Target, bacterial ribose 5-phosphate isomerase B: MAIGADHAGFTLKESVKSWLLAQGHTVLDVGTSSTDSVDYPDYAALVGEAVSGGAAERGVLMCGTGIGMAIAANKIPGVRAAVCGDVASARICREHNDANVLALGARATEREQALQIIAAWLATAFAGGRHARRVEKVMGLEQRDVSRVAAG

Starting minibinder, 67 residues: SLRAEIRRDQREARRLYRILAKLQRMHAASRSKVNREELAGAIVETKHKIIETLNAIRHKRKALAAQ

Structure prediction before any mutation:
Amino acid sequence: MAIGADHAGFTLKESVKSWLLAQGHTVLDVGTSSTDSVDYPDYAALVGEAVSGGAAERGVLMCGTGIGMAIAANKIPGVRAAVCGDVASARICREHNDANVLALGARATEREQALQIIAAWLATAFAGGRHARRVEKVMGLEQRDVSRVAAG
Amino acid sequence: SLRAEIRRDQREARRLYRILAKLQRMHAASRSKVNREELAGAIVETKHKIIETLNAIRHKRKALAAQ
Repeated sequence: MAIGADHAGFTLKESVKSWLLAQGHTVLDVGTSSTDSVDYPDYAALVGEAVSGGAAERGVLMCGTGIGMAIAANKIPGVRAAVCGDVASARICREHNDANVLALGARATEREQALQIIAAWLATAFAGGRHARRVEKVMGLEQRDVSRVAAG
Repeated sequence: SLRAEIRRDQREARRLYRILAKLQRMHAASRSKVNREELAGAIVETKHKIIETLNAIRHKRKALAAQ
């Protein structure tokens, strides 16, 4: 499990790390390491590339709203990042979308609810079936042969 | 090929991430102040190497997309 946060998500990340360790997970913490101001895309890249390259099966990213983390992480090939504000969304993004990165908003979600969201997200299997074909189409958008011509 | 170079860099990044995870476990388990300080330094160094490897991947992905 890879985890990362910007300064707004730092305190939540430390709570999440403690909870994951208590549950028996191996945790790869990419930072940030304090509440000093940092740029969230740097941490999205560290977690997203860990997932993309297979160093971690899943990742959790935390910032103020979670939205920027998901936007940035989804730029990395192989990443399917979802922002979840409740347990229902966490289950759906697993069941239907095979989300491999969870994004949380530290200012949008209380600590205990964030832990419930992560617990549900970790416990929910991808449903497969018709969803597998749709996820394949989503991933196909990264590898299209007929993209816009780059002028040299 | 750029694809082969990216795969090689991804393998190196995986190696470095595994080292980082091991160092963080050792740091969390250590009670020695000297050992914790040495492990903290190794963690910072390993993160820098990861960032360098990821920057190389990013550069090569841009070059590949321009073909």

The site combined a target strand around Leu28 with a helix bearing Asp42, Leu46 and Glu49. From the binder's first helix, Tyr17, Leu20 and Ala21 lay against target Leu28, while Arg14 and Gln24 hydrogen-bonded to the target backbone. From its second, Lys47 touched target Val30, Leu54 covered Leu46, and Arg61 paired with Glu49. All structures and binding effects here are computed estimates that experiments have yet to confirm.

## Variant 1: Gly41Ala

Computationally, the binder carrying Gly41Ala bound comparably to the running best, the starting design, which was kept. Alanine generally suits a helix better than glycine, but neither made steady contact with the target from this second-helix position.

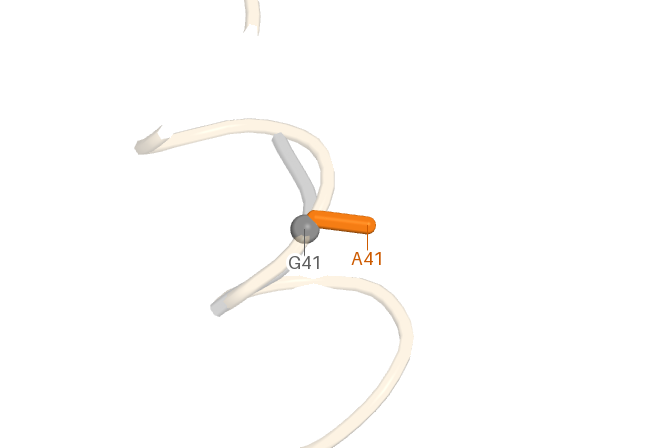
Gly41Ala, with no target residue near enough to draw; close-ups show old side chains gray, new ones orange and target residues blue. Only one of the repeated predictions is pictured each time, with dashes for its possible hydrogen bonds; the text counts only contacts that most of the models share.

## Variant 2: Tyr17Asp, Leu20Tyr, Leu54Glu

This variant was predicted to bind far less tightly than the running best, and had no reliable pose. Tyr17 had rested on target Leu28, Ala50 and Ala55, Leu20 on Leu28, and Leu54 on Leu46 and Glu49. Bringing carboxylates to this largely nonpolar surface, one beside an acid, was probably costly.

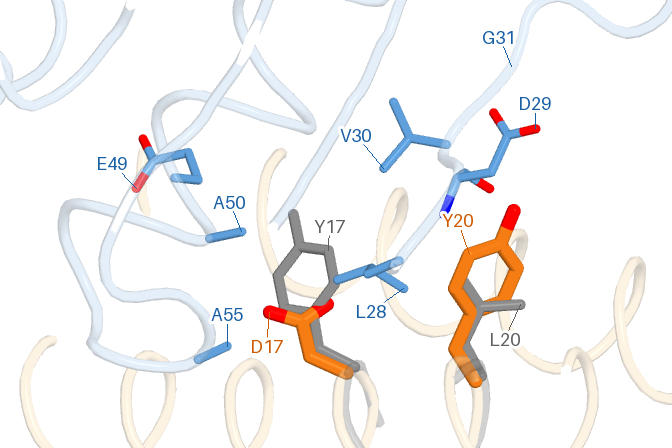
Tyr17Asp and Leu20Tyr, overlaid on the earlier pose, near target Leu28, Val30 and Ala50.

## Variant 3: Arg14Met, Gln24Thr, Lys47Gly

Predicted binding trailed far behind that of the running best, with no convincing placement. Methionine cannot replace arginine's hydrogen bond to the target Gly53 backbone, threonine may be too short to reach Asp29, and glycine offers Val30 no side chain. Any of these could have mattered.

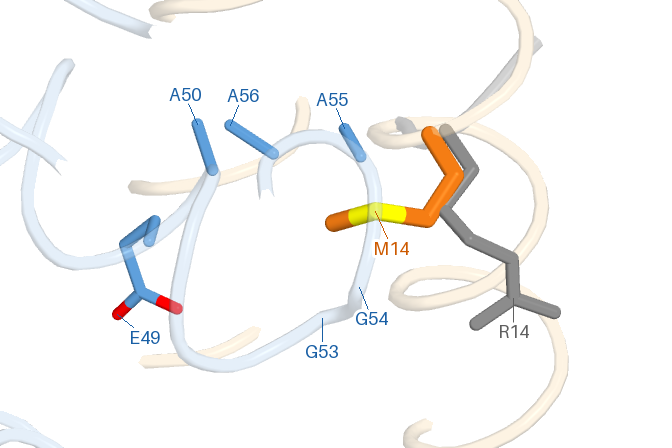
Arg14Met, overlaid on the earlier pose, near target Gly53, Gly54 and Ala55.

## Variant 4: Arg14Lys, Leu54Phe, Arg61Lys

In the calculation, this binder compared very unfavorably with the running best, and its position was uncertain. The lysines kept the charge but lacked the guanidinium groups that had engaged target Gly53 and Glu49. Phenylalanine may also have crowded target Leu46.

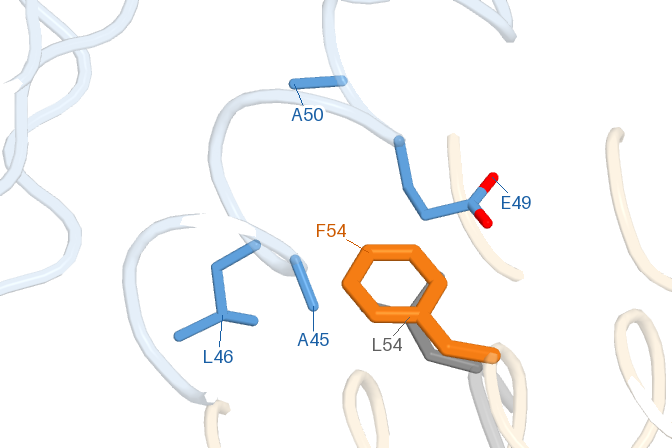
Leu54Phe beside target Ala45, Leu46 and Glu49.

## Variant 5: Arg14Gln

The Arg14Gln variant was expected to bind much less tightly than the running best. Arginine had hydrogen-bonded to the target Gly53 backbone and lain along Gly53 to Ala55. Glutamine still touched Gly53 but bonded to the backbone of Glu49 and Ala55 instead. Those bonds evidently did not compensate, perhaps because arginine's length or charge mattered.

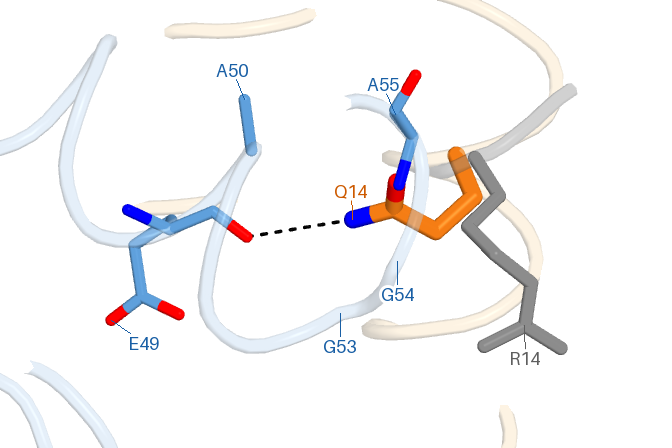
Arg14Gln beside target Glu49, Gly53 and Ala55.

## Variant 6: Tyr17Phe, Gln24Arg, Ile51Phe

Modelled binding fell far short of the running best, and no dependable pose emerged. Phenylalanine kept the ring at 17 but lacked the hydroxyl that bonded to the target Leu46 backbone. Larger side chains also replaced Gln24, at target Asp29, and Ile51, which grazed Leu46. Their effects could not be separated.

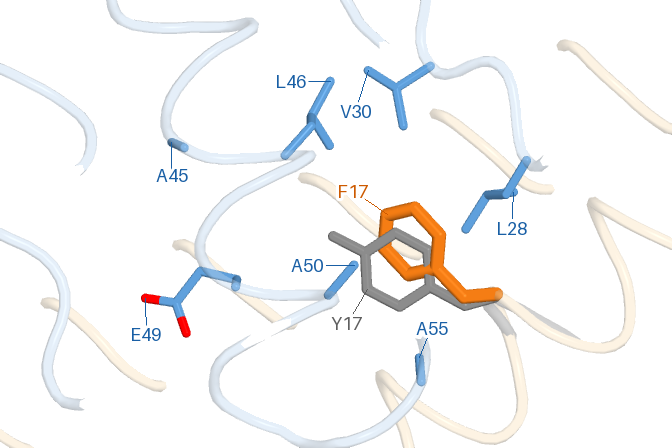
Tyr17Phe, overlaid on the earlier pose, among target Leu28, Leu46 and Ala50.

## Variant 7: Gln10Thr, Ala21Asp, Ile50Tyr

Computationally, this binder bound far worse than the running best and did not settle on the target. Gln10 and Ile50 had only brushed target Ser52 and Leu46, respectively, whereas Ala21 had sat against Leu28. A charge facing that leucine was a plausible liability, as was tyrosine's hydroxyl at 50.

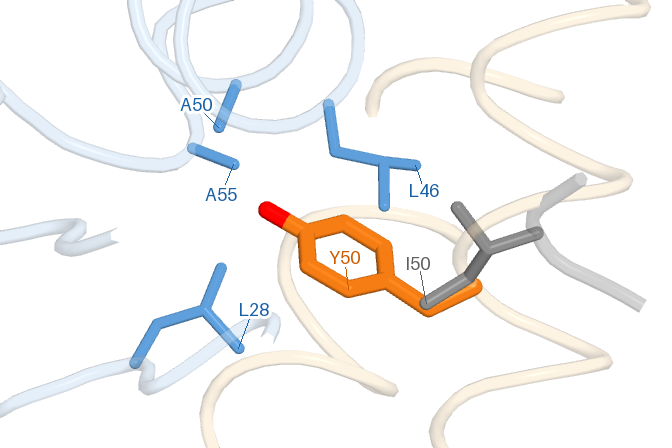
Ile50Tyr near target Leu28, Leu46 and Ala55.

## Variant 8: Tyr17Phe, Ile50Tyr, Arg61Tyr

The prediction was for much weaker binding than the running best, with the pose unresolved. Tyrosine at 61 could not keep the salt bridge to target Glu49. The other mutations, both near target Leu46, had appeared in earlier losses, but never alone.

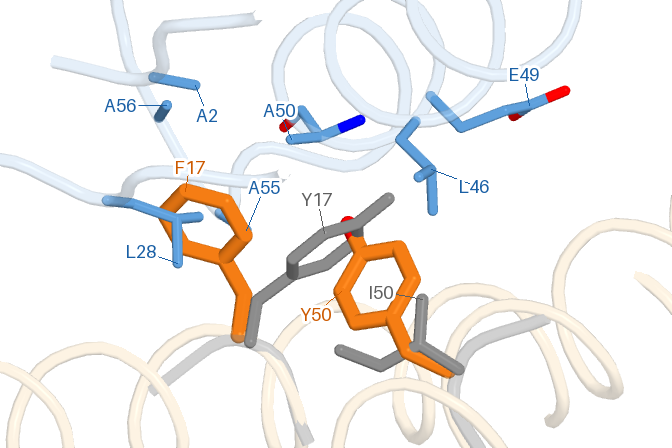
Tyr17Phe and Ile50Tyr, overlaid on the earlier pose, near target Leu28, Leu46 and Ala50.

## Variant 9: Arg14Ser, Leu20Trp, Lys47Phe

Computed binding lagged far behind the running best, without a trustworthy pose. Serine gave up arginine's reach toward target Gly53, and the large rings may not have fitted where Leu20 and Lys47 had met target Leu28 and Val30.

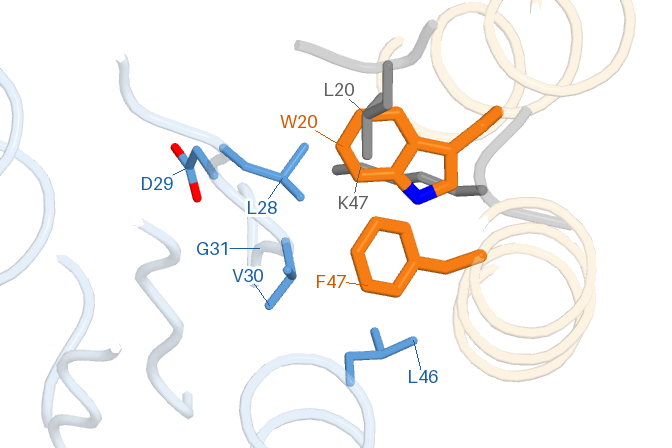
Lys47Phe and Leu20Trp near target Leu28, Asp29 and Val30.

## Variant 10: Ala13Leu, Tyr17Phe, Met26Ala

Computationally, this binder compared favorably with the running best and replaced it. Leu13 reached target Glu49, where alanine had made no steady contact. Phe17 lost the backbone hydrogen bond but nestled among target Leu28, Val30, Leu46, Glu49, Ala50 and Ala55, a mostly nonpolar patch suited to a plain ring. Position 26 stayed clear of the target.

The pose shifted: Lys47 gained a hydrogen bond to target Ser33, Ile50 settled on Leu46 and Leu54 met Asp42, while Arg14 lost its bond to Gly53 and its contact with Gly54 and Ala55. No mutation could be credited alone, but Phe17 was evidently acceptable in this combination.

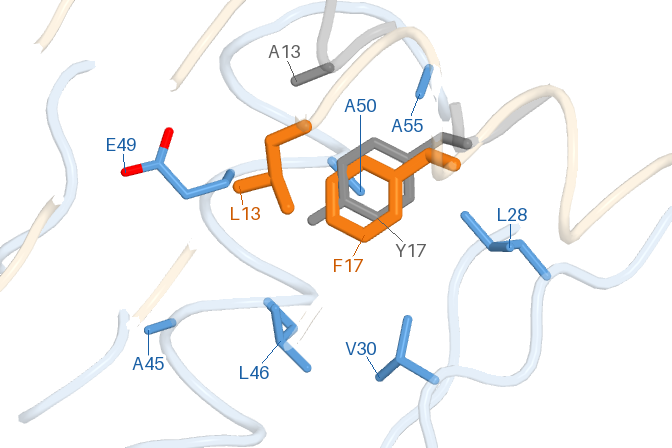
Tyr17Phe and Ala13Leu beside target Leu28, Leu46, Glu49 and Ala50.

## Variant 11: Gln10Ser, Ile50Phe, Arg61Asn

This variant was predicted to bind about as tightly as the running best, which stayed. Ser10 lost a marginal contact with target Glu49, and Asn61 only grazed that residue, giving up the salt bridge. In a shifted pose, Phe50 lay on target Leu28 and Ala55 rather than Leu46. Arg14 regained its backbone bond, but Leu13 left target Glu49 and Phe17 left Leu46. Gains and losses may have cancelled.

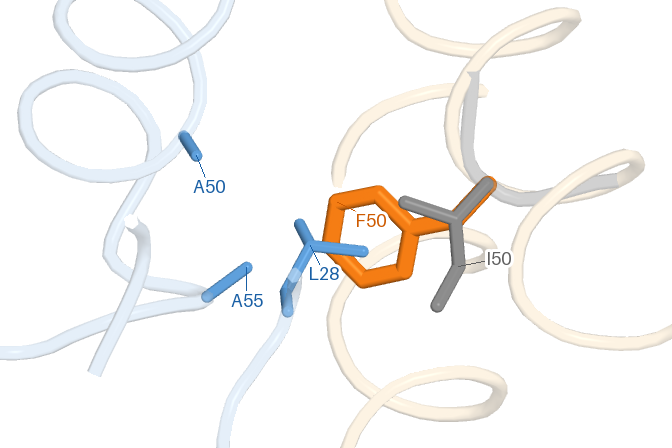
Ile50Phe, with the old binder overlaid on the new pose, near target Leu28, Ala50 and Ala55.

## Variant 12: Gln24Asn, Arg25Ser, Arg58Asn

Predicted binding dropped far below that of the running best, leaving no credible pose. Arg25 had scarcely touched target Thr26, so the likelier costs were shortening Gln24, which bonded to the Asp29 backbone, and removing Arg58. That second-helix arginine had formed a salt bridge with target Asp42 and a hydrogen bond to the Pro41 backbone.

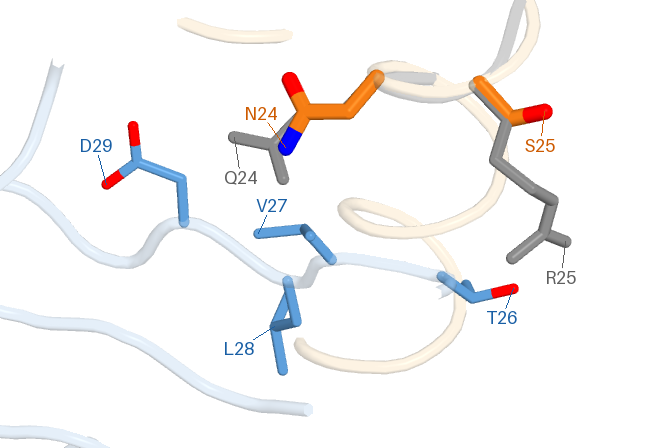
Gln24Asn and Arg25Ser, overlaid on the earlier pose, near target Thr26 and Asp29.

## Variant 13: Arg14Asn, Ile51Val, Arg61Phe

In the model, this binder compared very poorly with the running best and could not be placed reliably. It shortened the side chains near target Gly53 and Leu46 and removed the charge facing Glu49. Since variant 11 had tolerated losing that salt bridge, its absence was probably not the whole explanation.

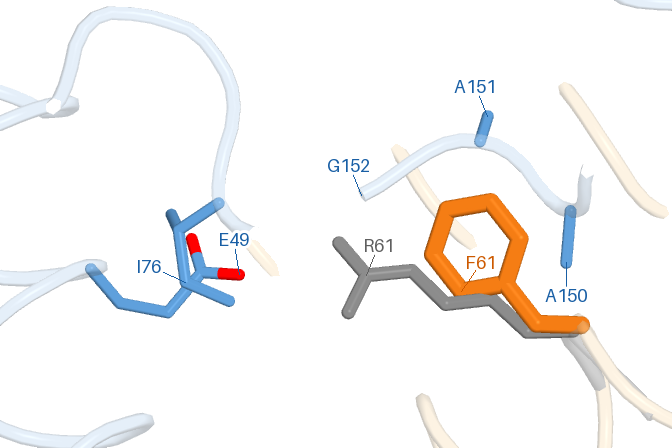
Arg61Phe, overlaid on the earlier pose, near target Glu49 and Ile76.

## Variant 14: Arg58Tyr

The Arg58Tyr variant was predicted to bind far less tightly than the running best, with no well-defined pose. This lone mutation suggested that Arg58 was an anchor: tyrosine cannot form a salt bridge with target Asp42, and its rigid ring is ill suited to copying arginine's bond to the Pro41 backbone.

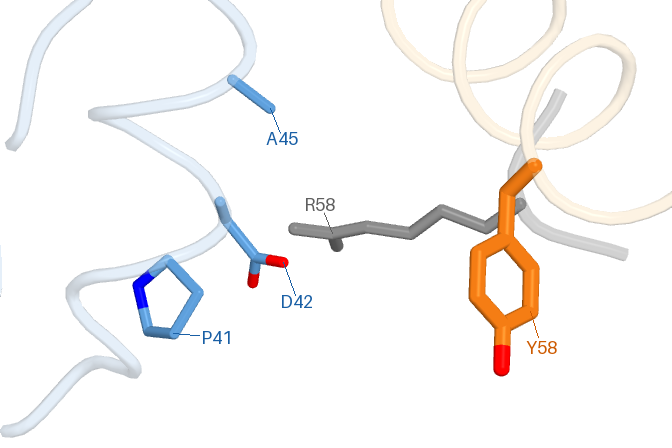
Arg58Tyr beside target Pro41, Asp42 and Ala45.

## Variant 15: Gln10Asp, Arg14Leu, Arg25Pro

Modelled binding trailed that of the running best. Leu14 touched target Ala55 instead of Gly53, while Asp10 and Pro25 lost faint contacts with Glu49 and Thr26. The second helix changed its grip too: Lys47 left target Ser33, Ile50 left Leu46, and Leu54 traded Asp42 for Glu49. Proline may have strained the first helix.

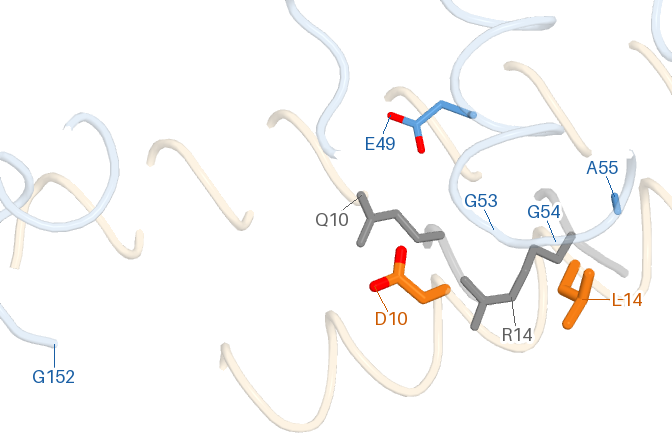
Arg14Leu and Gln10Asp near target Glu49, Gly53 and Ala55.

## Variant 16: Gln10Leu, Phe17Leu, Arg58Ile

Computationally, this binder bound much more weakly than the running best, and its placement was doubtful. Gln10 had been peripheral, but leucine at 17 probably covered less of the patch between target Leu28 and Leu46. Isoleucine at 58 also removed the charge paired with target Asp42.

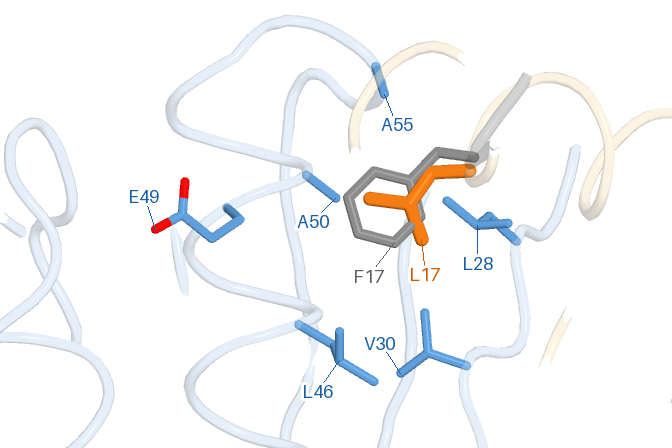
Phe17Leu, overlaid on the earlier pose, among target Leu28, Val30 and Leu46.

## Variant 17: Ile50Leu

The Ile50Leu variant was predicted to bind far more tightly and became the running best. Leucine lay against target Leu46, as isoleucine had, but Lys47 now also met target Val30, and Ile51 rested on Asp42 and Leu46. Leucine branches farther from the backbone and favors helices, so it may have let the second helix seat more closely.

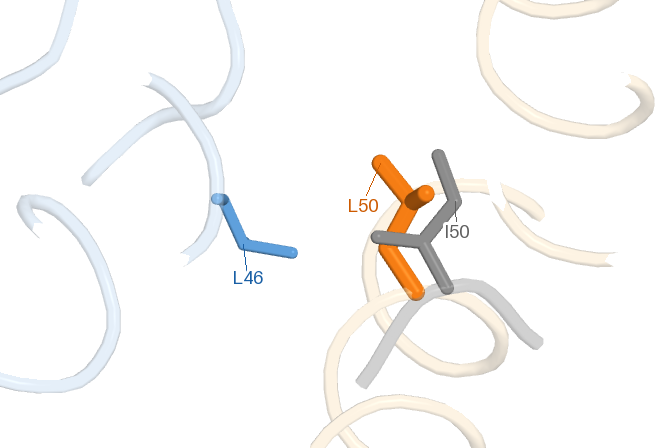
Ile50Leu against target Leu46.

## What the target wants

The best design overall was variant 17, carrying Ala13Leu, Tyr17Phe, Met26Ala and Ile50Leu. It had a confidently modelled interface and was predicted to bind far better than the start.

Final sequence: SLRAEIRRDQRELRRLFRILAKLQRAHAASRSKVNREELAGAIVETKHKLIETLNAIRHKRKALAAQ

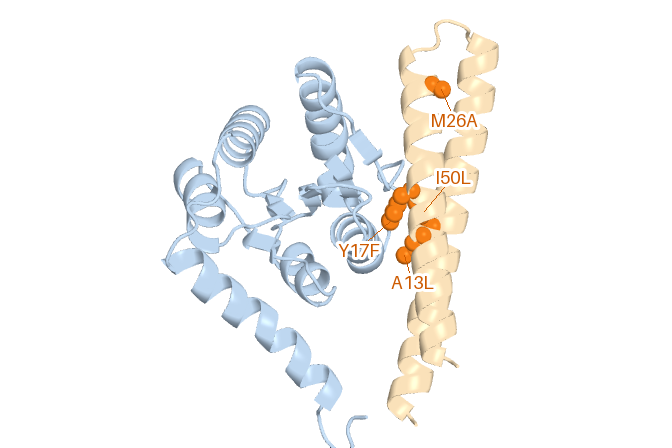
The final complex, with the target pale blue, the binder pale orange and side chains that differ from the start as orange spheres.

The predictions favored a nonpolar center: Phe17 between target Leu28 and Leu46, Leu20 on Leu28, and Leu50, Ile51 and Leu54 around Leu46, with Leu13 against Glu49 at the edge. Shape appeared to matter as well as hydrophobicity, since leucine far outperformed its isomer at 50.

Around that center they favored long polar side chains: Arg58 at target Asp42 and Pro41, Arg14 at Gly53, Gln24 at the Asp29 backbone, and Lys47 at Val30 and Ser33. Single mutations supported the arginines at 58 and 14, whereas Arg61's salt bridge to target Glu49 seemed more negotiable. On the weaker evidence of combined mutations, the predictions argued against acids facing the nonpolar patch, bulky rings at 20, 47, 51 or 54, and shortening the side chains that reach the target backbone.